# Antibody substitutions against a Rap1a-domain protein

How does an antibody grip a surface where greasy side chains sit among aspartates and amides? Covering hydrocarbon is generally favorable, but covering a polar group costs it its hydrogen bonds to water. A mostly helical site on a Rap1a immunity protein domain-containing protein from Pseudomonadota poses this problem.

Target sequence: MPKKLSPFSFVKHLLVSCLLLTTAALATSTATRADFIDGNALQLYCTSQNPTDDAICIVYITGAVDAFTTVDLFSEKSSDNKRVFCMPEGIQPDALKATTMTWMQRPEANLDFAATLLIWGAMKNSYGCPE

Starting antibody Fv: VH: QVQLVQSGAEVKKPGASVKVSCKGSGYTFTSYTMHWVRQAPGQRLEWIGEILILEQYKKYNQKFKGRVTLTVDISASTAYMELSSLRSEDTAVYYCARTPSFEYGGFDIWGQGTLVTVSS VL: DVVMTQSPLSLPVTPGEPASISCRSSQSLVTLAGINFLNWYLQKPGQSPQLLIYGASNRASGVPDRFSGSGSGTDFTLKISRVEAEDVGVYYCMQGNYLPLTFGQGTKVEIK

Predicted starting complex, target first:
Amino acid sequence: MPKKLSPFSFVKHLLVSCLLLTTAALATSTATRADFIDGNALQLYCTSQNPTDDAICIVYITGAVDAFTTVDLFSEKSSDNKRVFCMPEGIQPDALKATTMTWMQRPEANLDFAATLLIWGAMKNSYGCPE
Amino acid sequence: QVQLVQSGAEVKKPGASVKVSCKGSGYTFTSYTMHWVRQAPGQRLEWIGEILILEQYKKYNQKFKGRVTLTVDISASTAYMELSSLRSEDTAVYYCARTPSFEYGGFDIWGQGTLVTVSS
Amino acid sequence: DVVMTQSPLSLPVTPGEPASISCRSSQSLVTLAGINFLNWYLQKPGQSPQLLIYGASNRASGVPDRFSGSGSGTDFTLKISRVEAEDVGVYYCMQGNYLPLTFGQGTKVEIK
């Protein structure tokens, strides 16, 4: 159930929201997005021996890759942009997991980045289209 | 009413295969993970494997060394367990059981069990 | 494989008296979420197993409050505050934290 706001809290919330929306639009042209999980959380799920954690890992990674390919499809159709990803036909979820974990376990990896950013980097490195 | 209904008893010879079905009803089939568990006479319960129904993502007990295959027919709300290269020690009651996917829950609904007898 | 050890293996009880079953795991069952992935099942004579307790201490839907679970890490207990005739059967603990999922030997509860 959504929280009820008091009349005074609602007015202050509305005014602050309007101001934040205008400044966020101007400031966030270069700003980061709010993340749901980072690489540390993803690594915990993906390296756990618990099968429920593994299922969460697999579905998160495949969901992110599905979103990337959907965006790729829209970018290709609505502009003269080339595809970013050249995913092999029939690629299996375990291969996407292995690719992502290898990428995240590099010494230079920063797991404080958003999990989707790390997955993007892994997919681009292994399955990016030529040129 | 939520239930899991399994196929009937089977008598098999060593070296044959068996395919047990498990039909779910009264719930959203694709929101659950289906587990398979067996119980040899007088023995403890033994986990065989699991399948995430929607994703068709599978995990197997390595004891079965590739003899087991888990599949689903989502349109029929039915899960299948196939065990090949049967031996006399595979004689057991085979159960299907569900749990909500992505939760640390228990097997809250079990099928009635399917007796598989392997004898020469 | 994680070994689950139950004690006792046979438990004759008088109706109305308490009963207690122990389950010990060869590895800690605490998940990343801080939950103990330990379940209890009852298999009544001639029936499929039924879930009693999940997460070490949570009663499943429809399970009477005379059943309670406790413990953490490697040591777990199922208690029945007052045993009834319908409680006879074999009780199993199961760990869900490591593949393969494994069950205890079972504890046969029967009326004296």

All structures and changes in binding described here come from computation, not experiment. The prefixes H: and L: mark the antibody's heavy and light chains, and residues without a prefix belong to the target. Numbering is sequential along each chain. Each variant is made from, and compared with, the running best, initially the starting Fv.

## Variant 1: L:Thr31→Leu

L:Thr31, in CDR-L1, grazes the target's loop residue Asn50. What happens with a larger, nonpolar leucine here?

Result: Predicted binding is weaker, and threonine stays. No reliable pose emerges, so the new contacts are unknown. Leucine may be a poor neighbor for the polar amide.

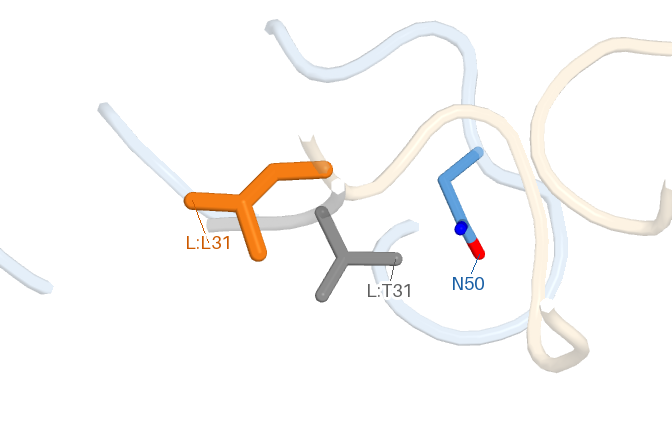
L:Thr31→Leu overlaid on the earlier pose near Asn50, with the old side chain gray, the new one orange and the target blue. Each close-up shows one of several predicted models, with close polar atoms joined by dashes; a bond that most other predictions lack is treated as absent in the text.

## Variant 2: L:Asn97→Val

In CDR-L3, L:Asn97 hydrogen-bonds to Asn50. How does valine fare in its place?

Result: A predicted loss, so asparagine is retained. The variant's placement is uncertain, but valine's side chain cannot form hydrogen bonds, which is a plausible cause.

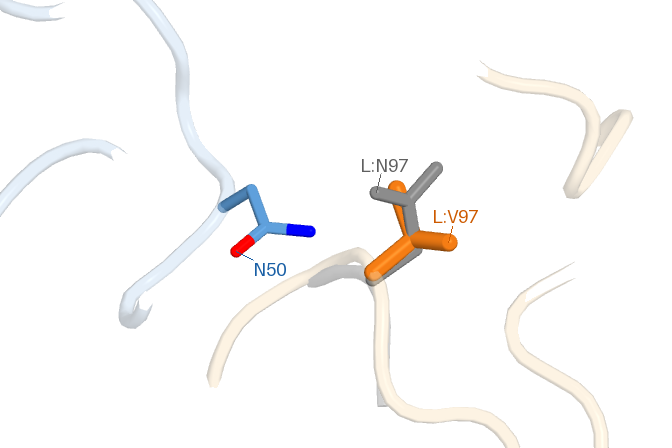
L:Asn97→Val beside Asn50, superimposed on the earlier pose.

## Variant 3: L:Leu32→Ile

L:Leu32, in CDR-L1, rests against Leu44 on a target helix. What does its isomer isoleucine do?

Result: The modelled interface improves, and this variant becomes the running best. Isoleucine keeps the Leu44 contact and also reaches Tyr45 and Asp53. Branching nearer the backbone seems to fit this patch better.

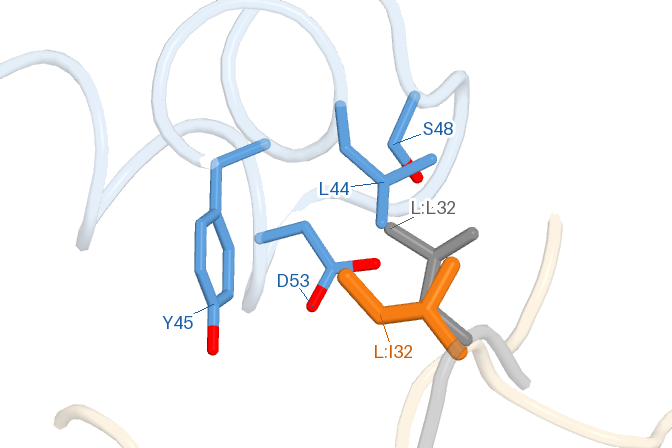
L:Leu32→Ile with Leu44, Tyr45, Ser48 and Asp53.

## Variant 4: H:Phe102→Arg

H:Phe102, in CDR-H3, lies against Ala55, Ile56 and Val59. What follows when arginine replaces it?

Result: Predicted affinity decreases sharply, and phenylalanine stays. The complex cannot be modelled with confidence. Although aspartates lie nearby, the ring's immediate partners are all nonpolar and probably offer a charged group little compensation for leaving water.

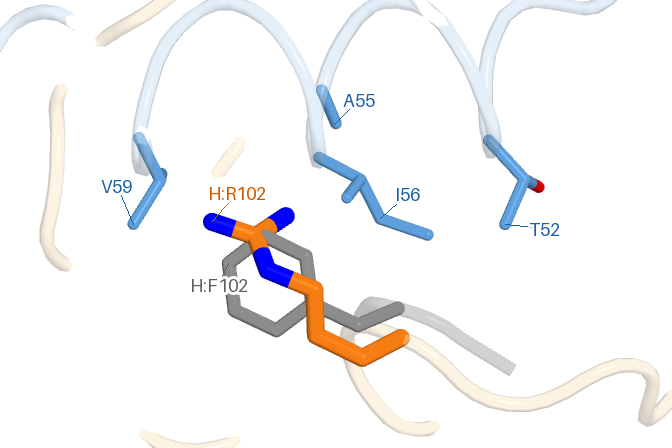
H:Phe102→Arg laid over the earlier pose, with Thr52, Ala55, Ile56 and Val59.

## Variant 5: L:Ile32→Ala

L:Ile32 contacts Leu44, Tyr45 and Asp53. What is the effect of trimming it to alanine?

Result: The substitution is expected to hurt and is dropped. Alanine makes no consistent contact with the target, presumably because a methyl group is too short to reach it.

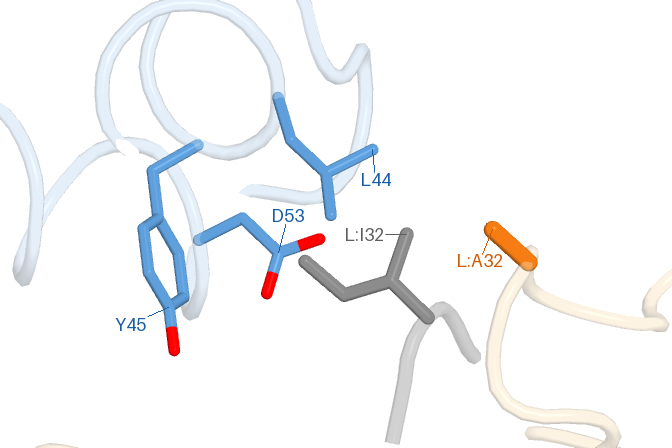
L:Ile32→Ala with Leu44, Tyr45 and Asp53.

## Variant 6: H:Tyr104→Phe

H:Tyr104, in CDR-H3, leans on Thr52 and hydrogen-bonds to Asp53. How does phenylalanine, the same ring without the hydroxyl, compare?

Result: The predicted loss is large, so tyrosine remains. There is no dependable pose to inspect, but because only the hydroxyl is removed, its bond to Asp53 is the likely missing piece.

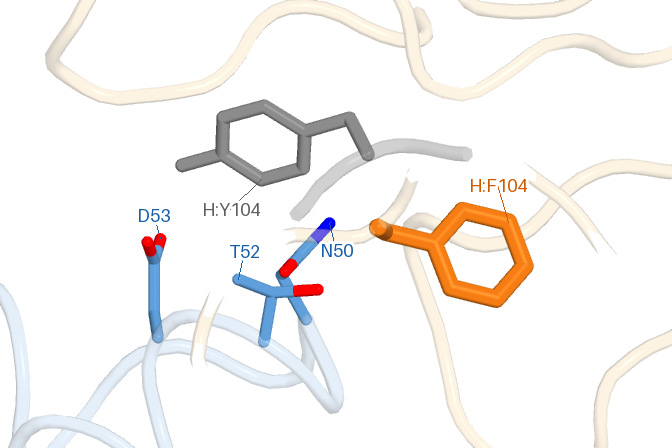
L:Tyr104 has no role in this view, which shows H:Tyr104→Phe with Asn50, Thr52 and Asp53.

## Variant 7: L:Leu101→Ile

L:Leu101, in CDR-L3, sits against the ring of Pro51. What does isoleucine do at this position?

Result: Predicted binding is much weaker, and leucine is kept. The new contacts cannot be assigned. Since size and hydrophobicity hardly change, shape is the probable cause: the same exchange can have opposite effects in different surroundings.

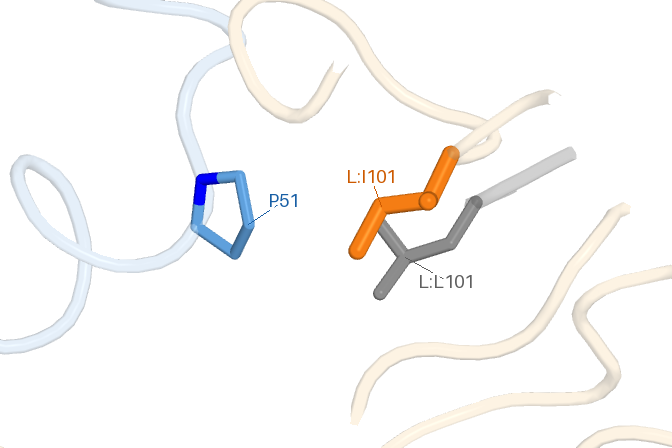
L:Leu101→Ile next to Pro51.

## Variant 8: L:Asn97→Thr

L:Asn97 is a hydrogen-bond partner of Asn50. What happens when its amide gives way to threonine's hydroxyl?

Result: The modelled interface deteriorates badly, and asparagine stays. No trustworthy pose is available. Threonine and valine are both shorter than asparagine and branched next to the backbone, which suggests that this position needs the amide's reach and geometry as well as polarity.

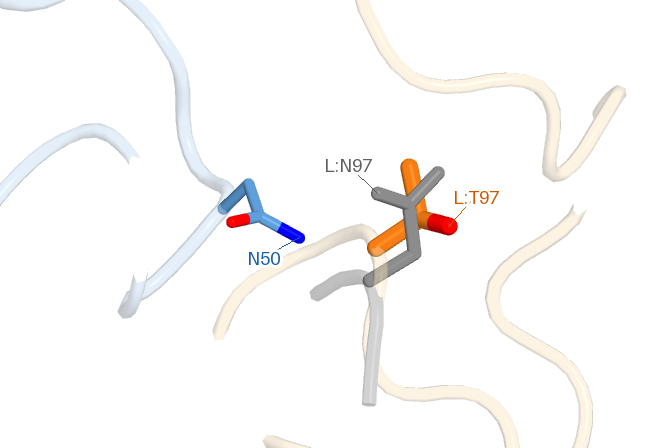
L:Asn97→Thr next to Asn50.

## Variant 9: H:Glu103→Ser

H:Glu103, in CDR-H3, only brushes Thr52. How does a small, neutral serine fare here?

Result: Predicted affinity decreases greatly, so glutamate is retained. The bound arrangement is unresolved, and the slight original contact does not explain the outcome. Glutamate might help shape the loop that presents H:Phe102 and H:Tyr104.

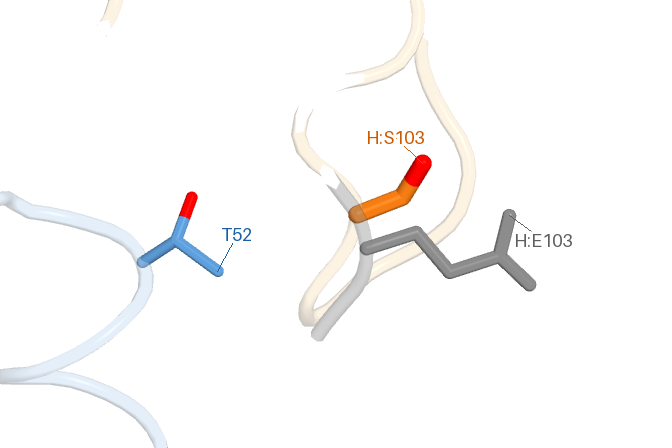
H:Glu103→Ser near Thr52, overlaid on the earlier pose.

## Variant 10: L:Ile32→Trp

L:Ile32 lies against Leu44, Tyr45 and Asp53. What comes of putting tryptophan's double ring there?

Result: This is expected to hurt severely, and isoleucine stays. The model settles on no clear pose. The indole is probably too bulky for the space that isoleucine occupies.

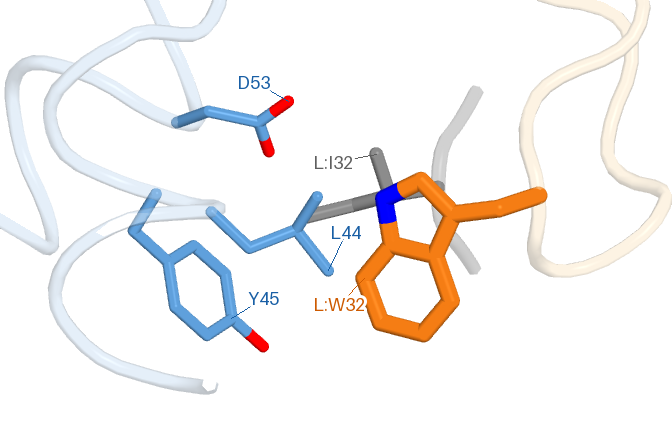
L:Ile32→Trp superimposed on the earlier pose, with Leu44, Tyr45 and Asp53.

## Variant 11: L:Thr31→Leu

L:Thr31 still skims Asn50, but its neighbor is now L:Ile32. How does leucine behave in this setting?

Result: A large predicted loss, and threonine is kept. The pose is again uncertain, so contacts offer no explanation. Losses beside both leucine and isoleucine suggest that this position prefers something smaller or more polar.

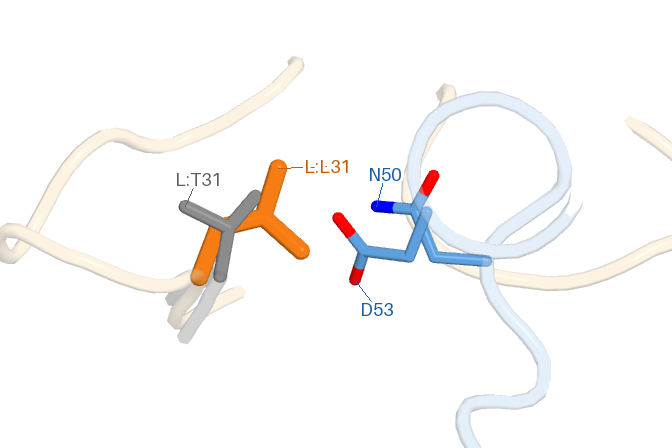
L:Thr31→Leu placed on the earlier pose, with Asn50 and Asp53.

## Variant 12: H:Glu55→Leu

H:Glu55, in CDR-H2, touches Val59 on a target helix. What changes with leucine?

Result: Predicted affinity increases, and the substitution joins L:Ile32 in the running best. Leucine contacts both Val59 and Thr62. Elsewhere, H:Tyr104 gains packing against Asp53, while H:Tyr57 loses its hydrogen bond to Asp94. A hydrocarbon side chain probably suits the valine better than a carboxylate does.

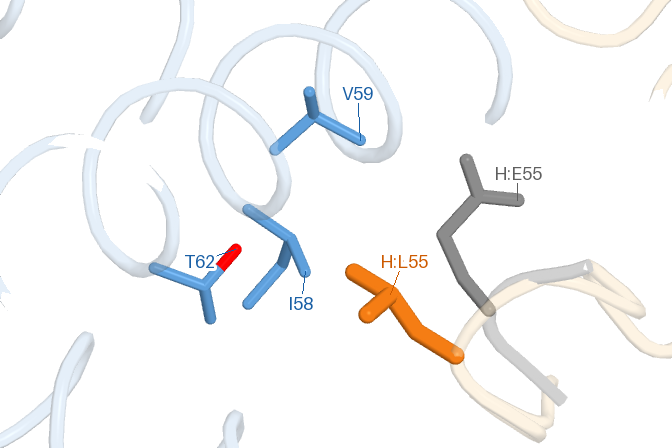
H:Glu55→Leu with Ile58, Val59 and Thr62.

## Variant 13: L:Leu99→Gln

L:Leu99, in CDR-L3, rests on Pro51. How does polar glutamine compare?

Result: The modelled interface deteriorates markedly, so leucine remains. Glutamine still touches Pro51, its backbone hydrogen-bonds to the backbone of Gln49, and H:Glu103 gains a backbone hydrogen bond to Thr52. These contacts do not account for the loss, though partly burying an amide may carry a cost.

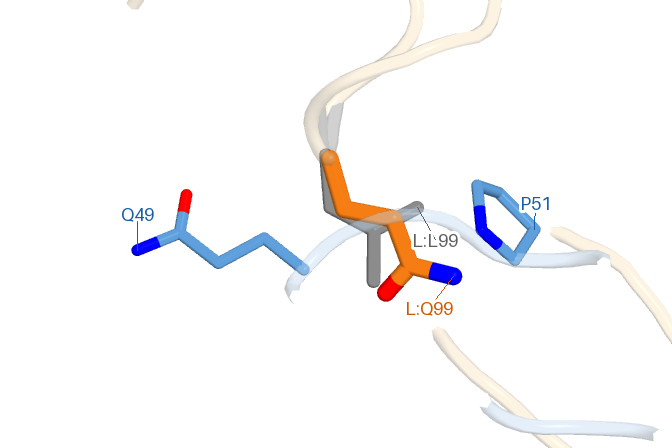
L:Leu99→Gln with Gln49 and Pro51.

## Variant 14: L:Ile32→Val

L:Ile32 meets Leu44, Tyr45 and Asp53. What does valine, similarly branched but one carbon smaller, do here?

Result: Predicted binding is weaker, and isoleucine is retained. Valine touches the same residues. L:Leu99 leaves Pro51 for packing and a backbone hydrogen bond with Gln49, and H:Glu103 gains a backbone hydrogen bond to Thr52. The contacts give no clear cause, but valine may fill the space less completely.

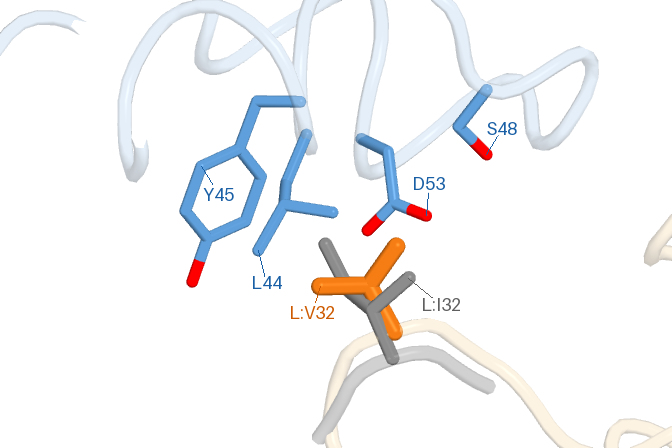
L:Ile32→Val with Leu44, Tyr45, Ser48 and Asp53.

## Variant 15: L:Phe37→Ser

L:Phe37, in CDR-L1, presses against Asn50. What happens when serine replaces the ring?

Result: A predicted gain, and the substitution is carried forward. Serine itself scarcely reaches Asn50, but H:Tyr104 now packs against that residue and L:Gly96 forms a backbone hydrogen bond to it. H:Glu103 gains a backbone hydrogen bond to Thr52, while H:Phe102 loses contact with Ile56 and L:Leu99 with Pro51. Removing the ring may let Asn50 settle closer to polar partners.

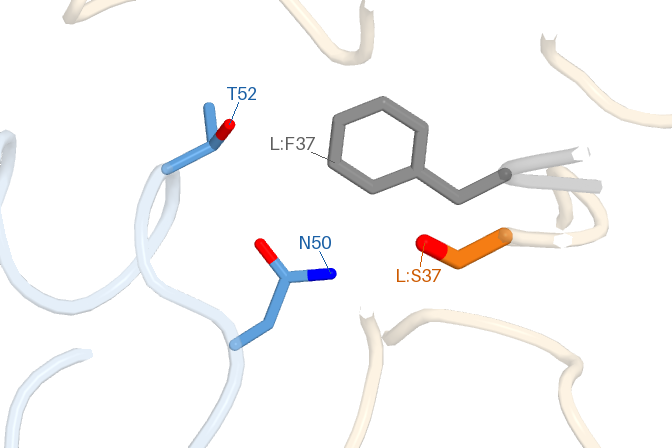
L:Phe37→Ser with Asn50 and Thr52.

## The resulting design

The best design overall combines L:Leu32→Ile, H:Glu55→Leu and L:Phe37→Ser. Its predicted binding is much stronger than that of the starting Fv, although confidence in the modelled interface is only moderate.

Final sequence: VH: QVQLVQSGAEVKKPGASVKVSCKGSGYTFTSYTMHWVRQAPGQRLEWIGEILILLQYKKYNQKFKGRVTLTVDISASTAYMELSSLRSEDTAVYYCARTPSFEYGGFDIWGQGTLVTVSS VL: DVVMTQSPLSLPVTPGEPASISCRSSQSLVTIAGINSLNWYLQKPGQSPQLLIYGASNRASGVPDRFSGSGSGTDFTLKISRVEAEDVGVYYCMQGNYLPLTFGQGTKVEIK

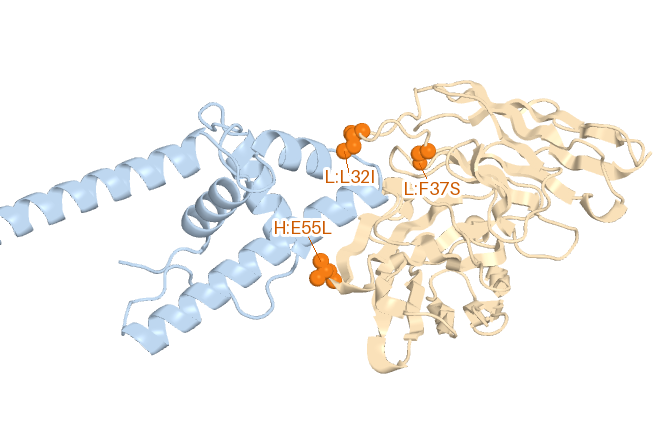
The whole final complex, with the target pale blue, the antibody pale orange and side chains that differ from the start as orange spheres.

## What this target wants from a binder

On the nonpolar parts of the helices, the predictions favor well-fitted hydrophobic side chains: H:Phe102 on Ala55 and Val59, H:Leu55 on Ile58, Val59 and Thr62, and L:Leu101 on Pro51. Against Leu44 and Tyr45, L:Ile32 is preferred to leucine, valine, alanine and tryptophan.

At the polar groups, they favor specific hydrogen-bond partners, namely L:Asn97 for Asn50 and H:Tyr104 for Asp53, with the small L:Ser37 apparently leaving room around Asn50. H:Tyr57 also hydrogen-bonds to Asp54 in the model, though no variant tests it.

The predictions argue against arginine in place of H:Phe102, removing the hydroxyl of H:Tyr104, and branching next to the backbone at L:Asn97 or L:Leu101. They also favor keeping L:Thr31, H:Glu103 and L:Leu99 over the replacements tried: a residue with modest contacts can still matter, and extra hydrogen bonds do not guarantee stronger predicted binding.